Mutating a minibinder against CutA

The target is the divalent-cation tolerance protein CutA from Myxococcia.

Target sequence: MSHRVVLCTCPPDVAEGIARQVVEGRIAACVNIVPAVQSVYRWEGKMCADAESLLIIKTTSSRVSELTERLLEIHPYDVPEVIALPIESDVGNARYLQWLTAESEG

Starting binder sequence: GDEEIDRMTIEELWAEFFRNHRRLRREGKLPVGARGSDDPEVAANDRRLRRIFREIDRREREAAAQ

A model of the two together, with the target as the first chain:
Amino acid sequence: MSHRVVLCTCPPDVAEGIARQVVEGRIAACVNIVPAVQSVYRWEGKMCADAESLLIIKTTSSRVSELTERLLEIHPYDVPEVIALPIESDVGNARYLQWLTAESEG
Amino acid sequence: GDEEIDRMTIEELWAEFFRNHRRLRREGKLPVGARGSDDPEVAANDRRLRRIFREIDRREREAAAQ
Repeated sequence: MSHRVVLCTCPPDVAEGIARQVVEGRIAACVNIVPAVQSVYRWEGKMCADAESLLIIKTTSSRVSELTERLLEIHPYDVPEVIALPIESDVGNARYLQWLTAESEG
Repeated sequence: GDEEIDRMTIEELWAEFFRNHRRLRREGKLPVGARGSDDPEVAANDRRLRRIFREIDRREREAAAQ
């Protein structure tokens, strides 16, 4: 079983609600909420900067598609940032990774 | 007993939110990303989403206080 970190940005006022939804649904084991980040990007030729929250979501590779679908369903944006990064195998705290698997299996 | 009955269930609140969210997406009114939107219908539906999360939290706190 491999593990993933999924990064998702959202408006601050919905960050905790979204995090609770995915944990209670057991499609993610844990979410860290970084309550204030500045998102800097170019849009229609202009530089933009917006305040958002960052969700750092931990789950298994088998759950990423369902997690992504759920995030897209409830996210206020039409095209939200939802990206997945692998968690390196066979390193880190093995007991934590076993817990992560257990809490991401429904 | 005299228990207050909520006027809408959590499921009904989600149904209202999704009905509006899908319509706003079809109409091209949802913000593409972090830029947000000045559209009052989008703002209203964002308030529905926040209300849902507040109501879930409120009901969980009430259950925990039993």

All structures and outcomes here are computed predictions, not measurements.

The first trial is L30Y/V32W/A34K, in a binder loop. In the starting design, our initial reference, L30 lies against target D78, V32 touches target W43 and V79 and pairs backbones with V79, and A34 meets target D50, E52 and Y77. When these mutations are introduced, predicted binding is weakened. The variant has no reliable placement on the target. Three larger side chains may crowd the loop, but their effects cannot be separated.

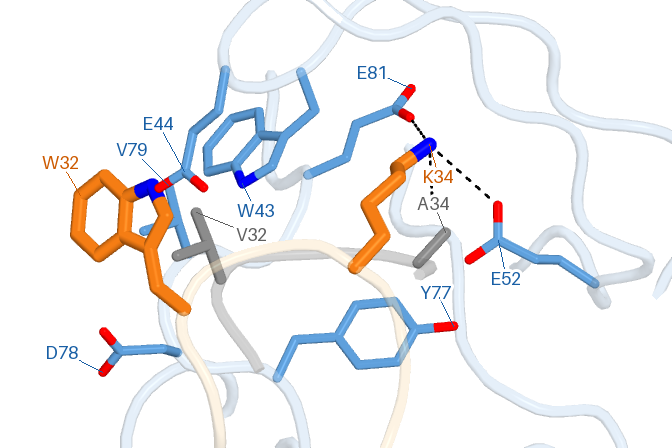
A34K and V32W near target W43, E52, Y77 and V79, with old side chains gray, new ones orange and target residues blue. Only one of the repeated predictions is pictured each time, with dashes for its possible hydrogen bonds; the text goes by what most predictions agree on, which may be fewer bonds.

R35V replaces an arginine that rests on target Y41 and W43 and hydrogen-bonds to Y41 through its backbone. Binding is examined for this variant, and the predicted result is parity with the reference, which is retained. Valine touches both rings, although the hydrogen bond is gone. The arginine's charge appears dispensable.

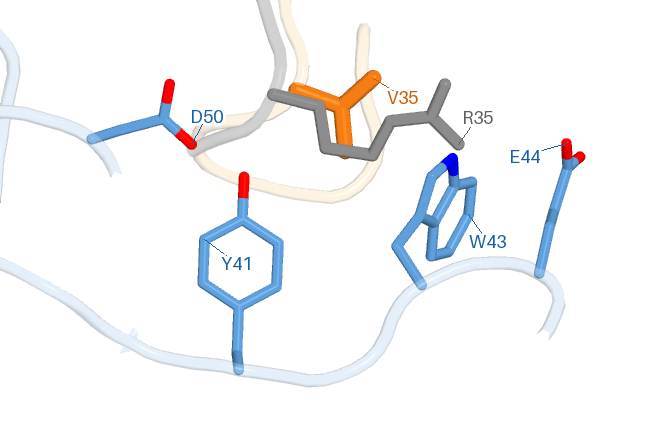
R35V beside target Y41 and W43.

R35H changes the same arginine beside target Y41 and W43. If it is introduced, the predicted verdict for binding is improvement, and the variant becomes the reference. Histidine keeps the backbone hydrogen bond to Y41 and the contact with W43. A compact polar ring may suit this aromatic surface, though the contacts alone do not explain the gain.

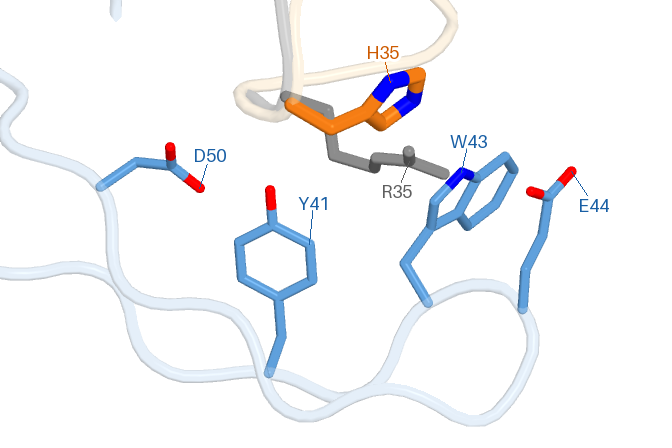
R35H beside target Y41 and W43.

In F18I/V32I/E60L, the binder's F18 starts against target E73 and I74, and V32 against W43 and V79. Its E60 forms a salt bridge with target R20 while lying near the like-charged E24. When these mutations enter the reference, predicted binding is greatly weakened. No dependable complex emerges. Losing the aromatic ring or the salt bridge could be responsible, as could the extra bulk in the loop.

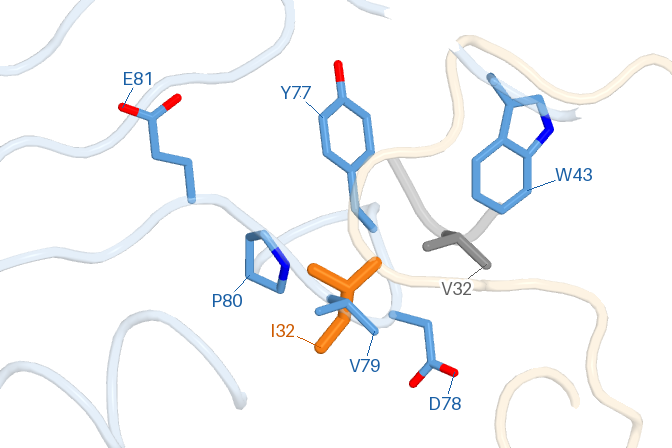
V32I overlaid on the earlier design's pose, near target W43 and V79.

L30F/H35N/F53Y alters the leucine beside target D78, the histidine beside Y41 and W43, and a helical phenylalanine covering target V14, G17, I18 and Q21. The predicted result for binding is a large loss relative to the reference. The binder's position becomes uncertain. Tyrosine may push a hydroxyl into a mostly nonpolar patch, but either loop mutation could also contribute.

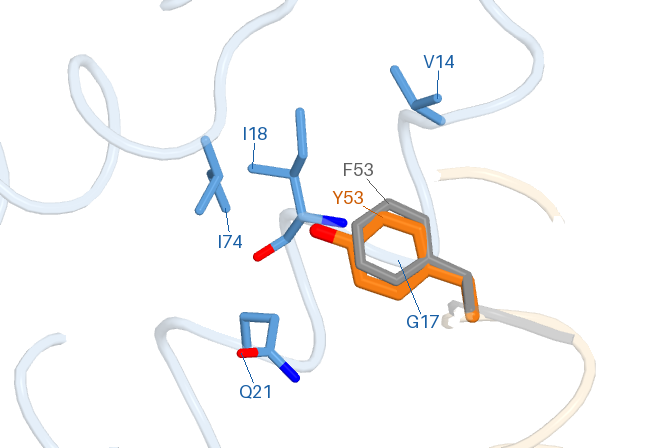
F53Y overlaid on the earlier design's pose, near target V14, G17, I18 and Q21.

V32N changes only the valine that touches target W43 and pairs backbones with V79. If it is introduced, the predicted verdict is severe impairment of binding. The model gives no trustworthy arrangement of the two chains. Asparagine is close to valine in size, so a plausible cause is its polar amide, which would shed water without finding good partners among these nonpolar side chains.

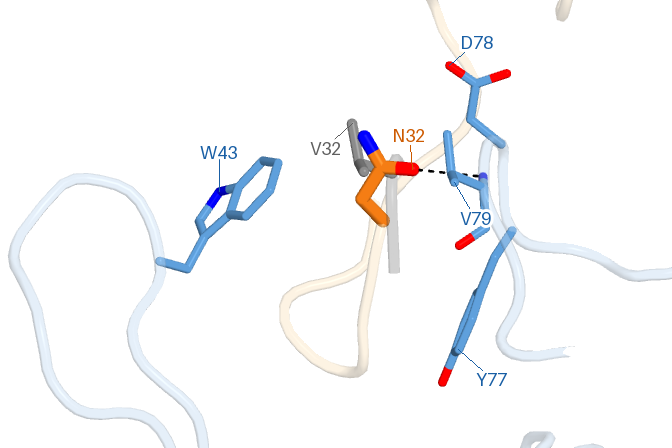
V32N near target W43 and V79.

G1S/I10L/A34P combines two positions lacking steady target contacts with the alanine that, in the reference, meets target Y41, D50, E52 and Y77. When these mutations are introduced, predicted binding is greatly improved, and all three are carried forward. Proline keeps the same neighbors, while S1 and L10 still make no steady contact. Elsewhere, the binder's H21 gains a hydrogen bond to the backbone of target E73 and leaves P76, R50 reaches target P11, and W14 leaves target I74. Proline may stiffen the loop in a suitable shape, but no variant isolates its contribution.

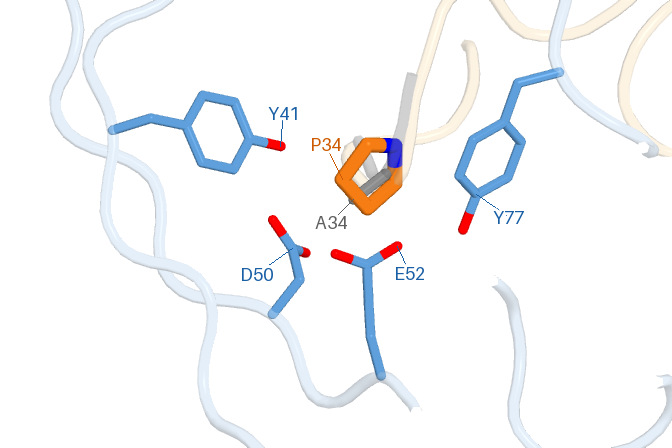
A34P among target Y41, D50, E52 and Y77.

H21I/G33R/H35K replaces both binder histidines and a glycine that grazes target Y77. H21 hydrogen-bonds to the backbone of target E73 and H75, and H35 now hydrogen-bonds to both Y41 and W43. The predicted result for binding is a large loss against the new reference. I21 merely touches target I74, and R33 lies on Y41 and W43. K35 shifts to C48, bonding through its backbone to Y41 and D50. These new contacts apparently cannot replace those of the histidines.

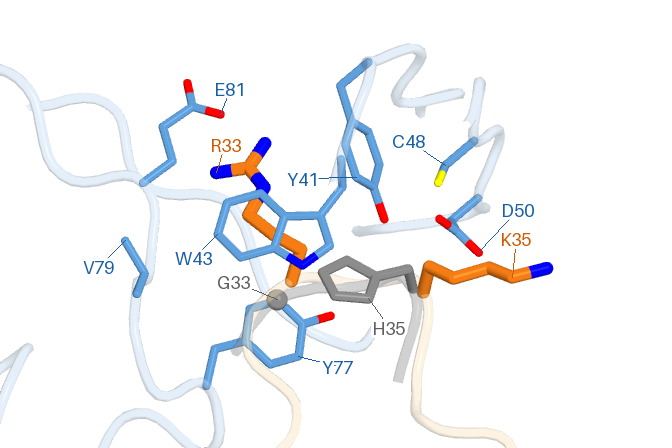
H35K and G33R near target Y41, W43, C48 and D50.

F18R/H21L/D57W changes the phenylalanine on target E73 and I74, the histidine bonded to E73 and H75, and an aspartate that touches target G17 and forms a salt bridge with R20. If these mutations are introduced, the predicted verdict is severe impairment. R18 has no steady contact, L21 touches I74, and W57 lies on G17 and R20 without the charge pairing. The binder's R25 and R61 find new polar partners, but these seem insufficient to offset the losses.

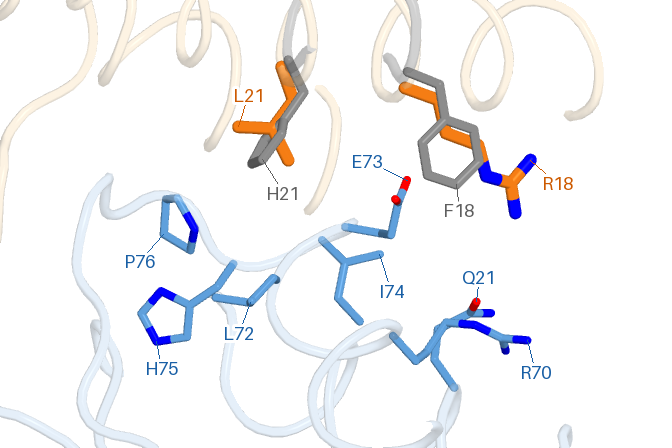
H21L and F18R near target E73, I74 and H75.

H21F alone replaces the histidine that bonds to the backbone of target E73 and H75. When it enters the reference, predicted binding is greatly weakened. The variant cannot be placed with confidence. Like isoleucine and leucine, phenylalanine has no side-chain group to make those hydrogen bonds, which suggests that histidine's ring nitrogens matter more than aromatic bulk.

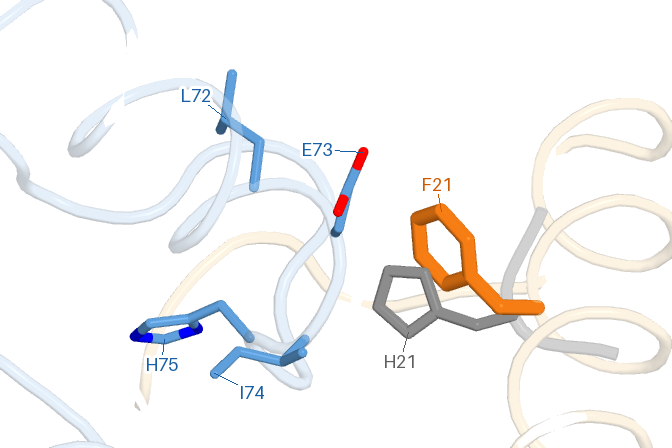
H21F overlaid on the earlier design's pose, near target E73, I74 and H75.

In R25Y/D46L/F53M, the binder's R25 starts against target L72 and D46 only brushes P76. F53 covers target V14, G17, I18, Q21 and I74. The predicted result for binding is a large loss relative to the reference. Y25 makes only glancing contacts, L46 settles on P76, and M53 keeps V14, G17 and I74 but loses I18 and Q21. The binder's E60 also loses a hydrogen bond to Q21. A flexible methionine may cover this patch less well than a broad ring, although it is not tested alone.

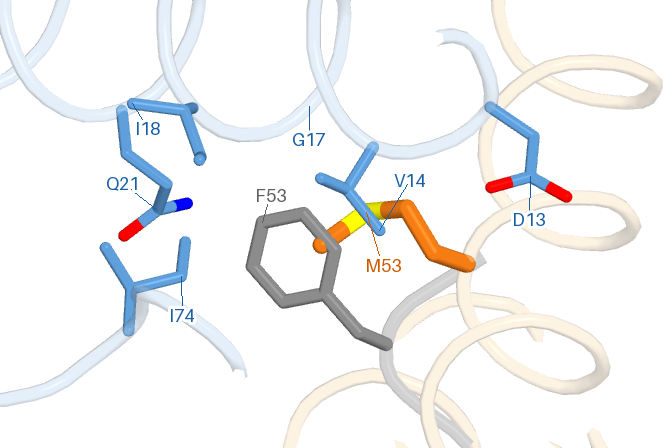
F53M near target V14, G17, I18, Q21 and I74.

V32L enlarges the valine on target W43 and V79. If it is introduced, the predicted verdict is essentially no change in binding, and valine stays. Leucine touches W43 and D78 and preserves the backbone pairing with V79. There seems to be room for a slightly larger nonpolar side chain, but no evident benefit.

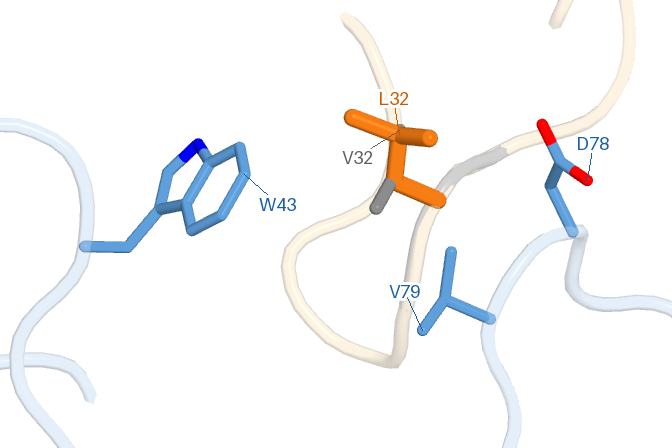
V32L near target W43, D78 and V79.

F53N replaces only the phenylalanine spanning the target patch from V14 to Q21 and I74. When it is introduced, predicted binding is greatly weakened. No convincing bound structure is obtained. A short polar side chain probably leaves this hydrophobic surface poorly covered. The tyrosine and methionine variants are also consistent with a need for a broad, wholly nonpolar ring.

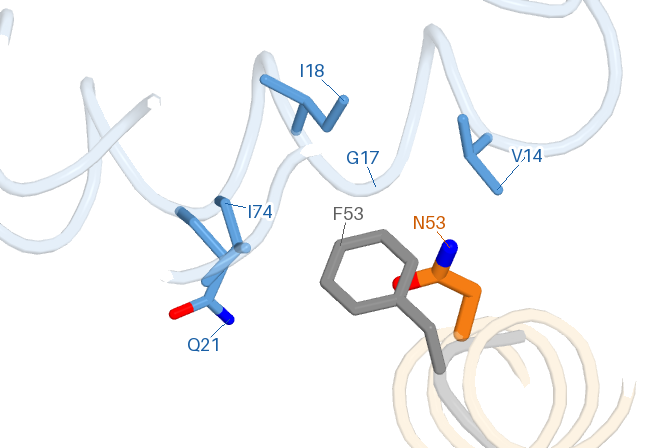
F53N overlaid on the earlier design's pose, near target V14, G17, I18 and I74.

V32F/P34K/R50F changes the valine on target W43 and V79, the proline among Y41, D50, E52 and Y77, and an arginine that touches target P11 and V14 and forms a salt bridge with D13. The predicted result for binding is a large loss against the reference. The complex is left unresolved. As in the first trial, an aromatic residue at 32 accompanies lysine at 34 and may crowd the loop, but the removed salt bridge is another candidate.

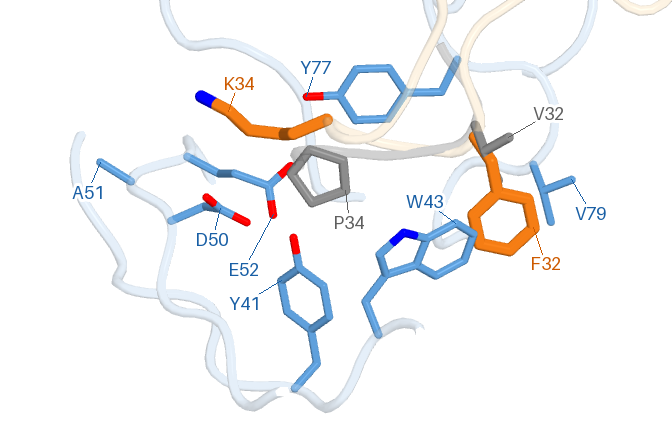
P34K and V32F near target Y41, W43, D50, E52 and V79.

R25E/R50H/D57P alters the arginine on target L72 and the binder residues that form salt bridges with target D13 and R20. If these mutations are introduced, the predicted verdict is severe impairment. The model finds no secure way to seat the binder. Both charge pairs are probably lost, and proline may distort the helix, so no single cause can be assigned.

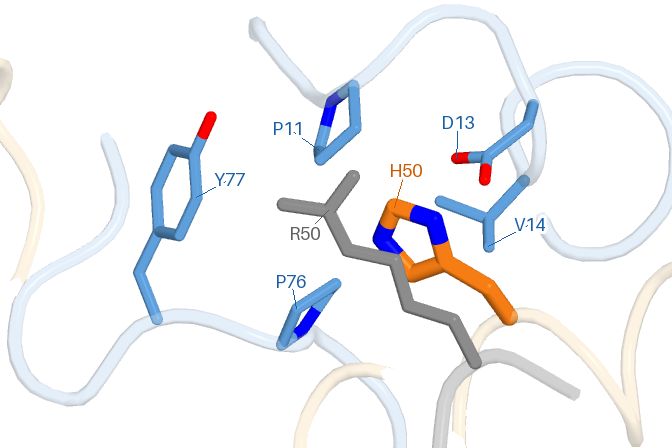
R50H overlaid on the earlier design's pose, near target P11, D13 and V14.

V32G removes the side chain that touches target W43 and V79. When it is introduced, predicted binding is left essentially unchanged, and the reference is kept. Glycine only skims its neighbors and the backbone pairing with V79 disappears, while the binder's L30 gains contacts with target Y77 and D78. That adjustment may compensate. Set beside asparagine, the result suggests that an unsuitable polar group costs more here than an absent side chain.

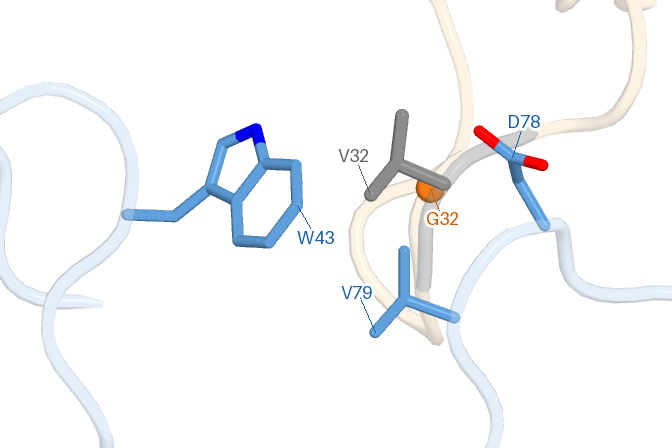
V32G near target W43, D78 and V79.

The best design overall is G1S/I10L/A34P/R35H, predicted to bind far better than the start, with a confidently modelled interface.

Final binder sequence: SDEEIDRMTLEELWAEFFRNHRRLRREGKLPVGPHGSDDPEVAANDRRLRRIFREIDRREREAAAQ

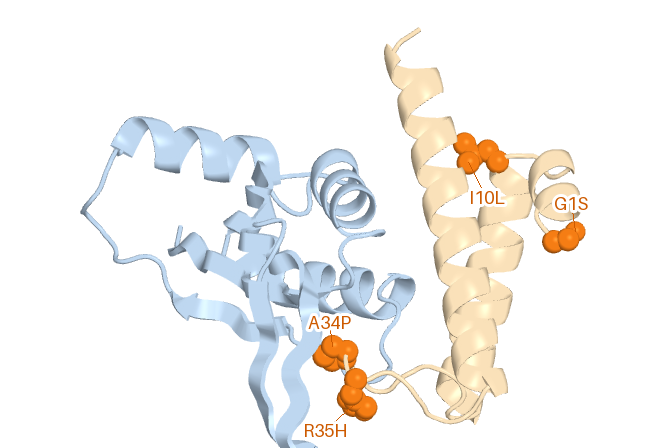
The final complex, with the target pale blue, the binder pale orange and side chains that differ from the start as orange spheres.

Against CutA, the predictions favor phenylalanine at binder position 53, covering target V14, G17, I18, Q21 and I74, and histidine at 21, bonding to the backbone of target E73 and H75. In the binder loop, P31 and V32 pair backbones with target D78 and V79. Histidine is favored at 35, beside target Y41 and W43, and proline at 34, although proline arrives with two other mutations. Position 32 accepts valine, leucine or glycine. Binder F18 on target E73 and I74, and the salt bridges from binder R50 and R54 to target D13 and from D57 to R20, are sensible to keep, though none is tested alone.

The predictions most clearly disfavor asparagine at 32 or 53 and a nonpolar replacement for H21. With less certainty, they also argue against an aromatic residue at 32 together with lysine at 34, and against proline in the helix at 57.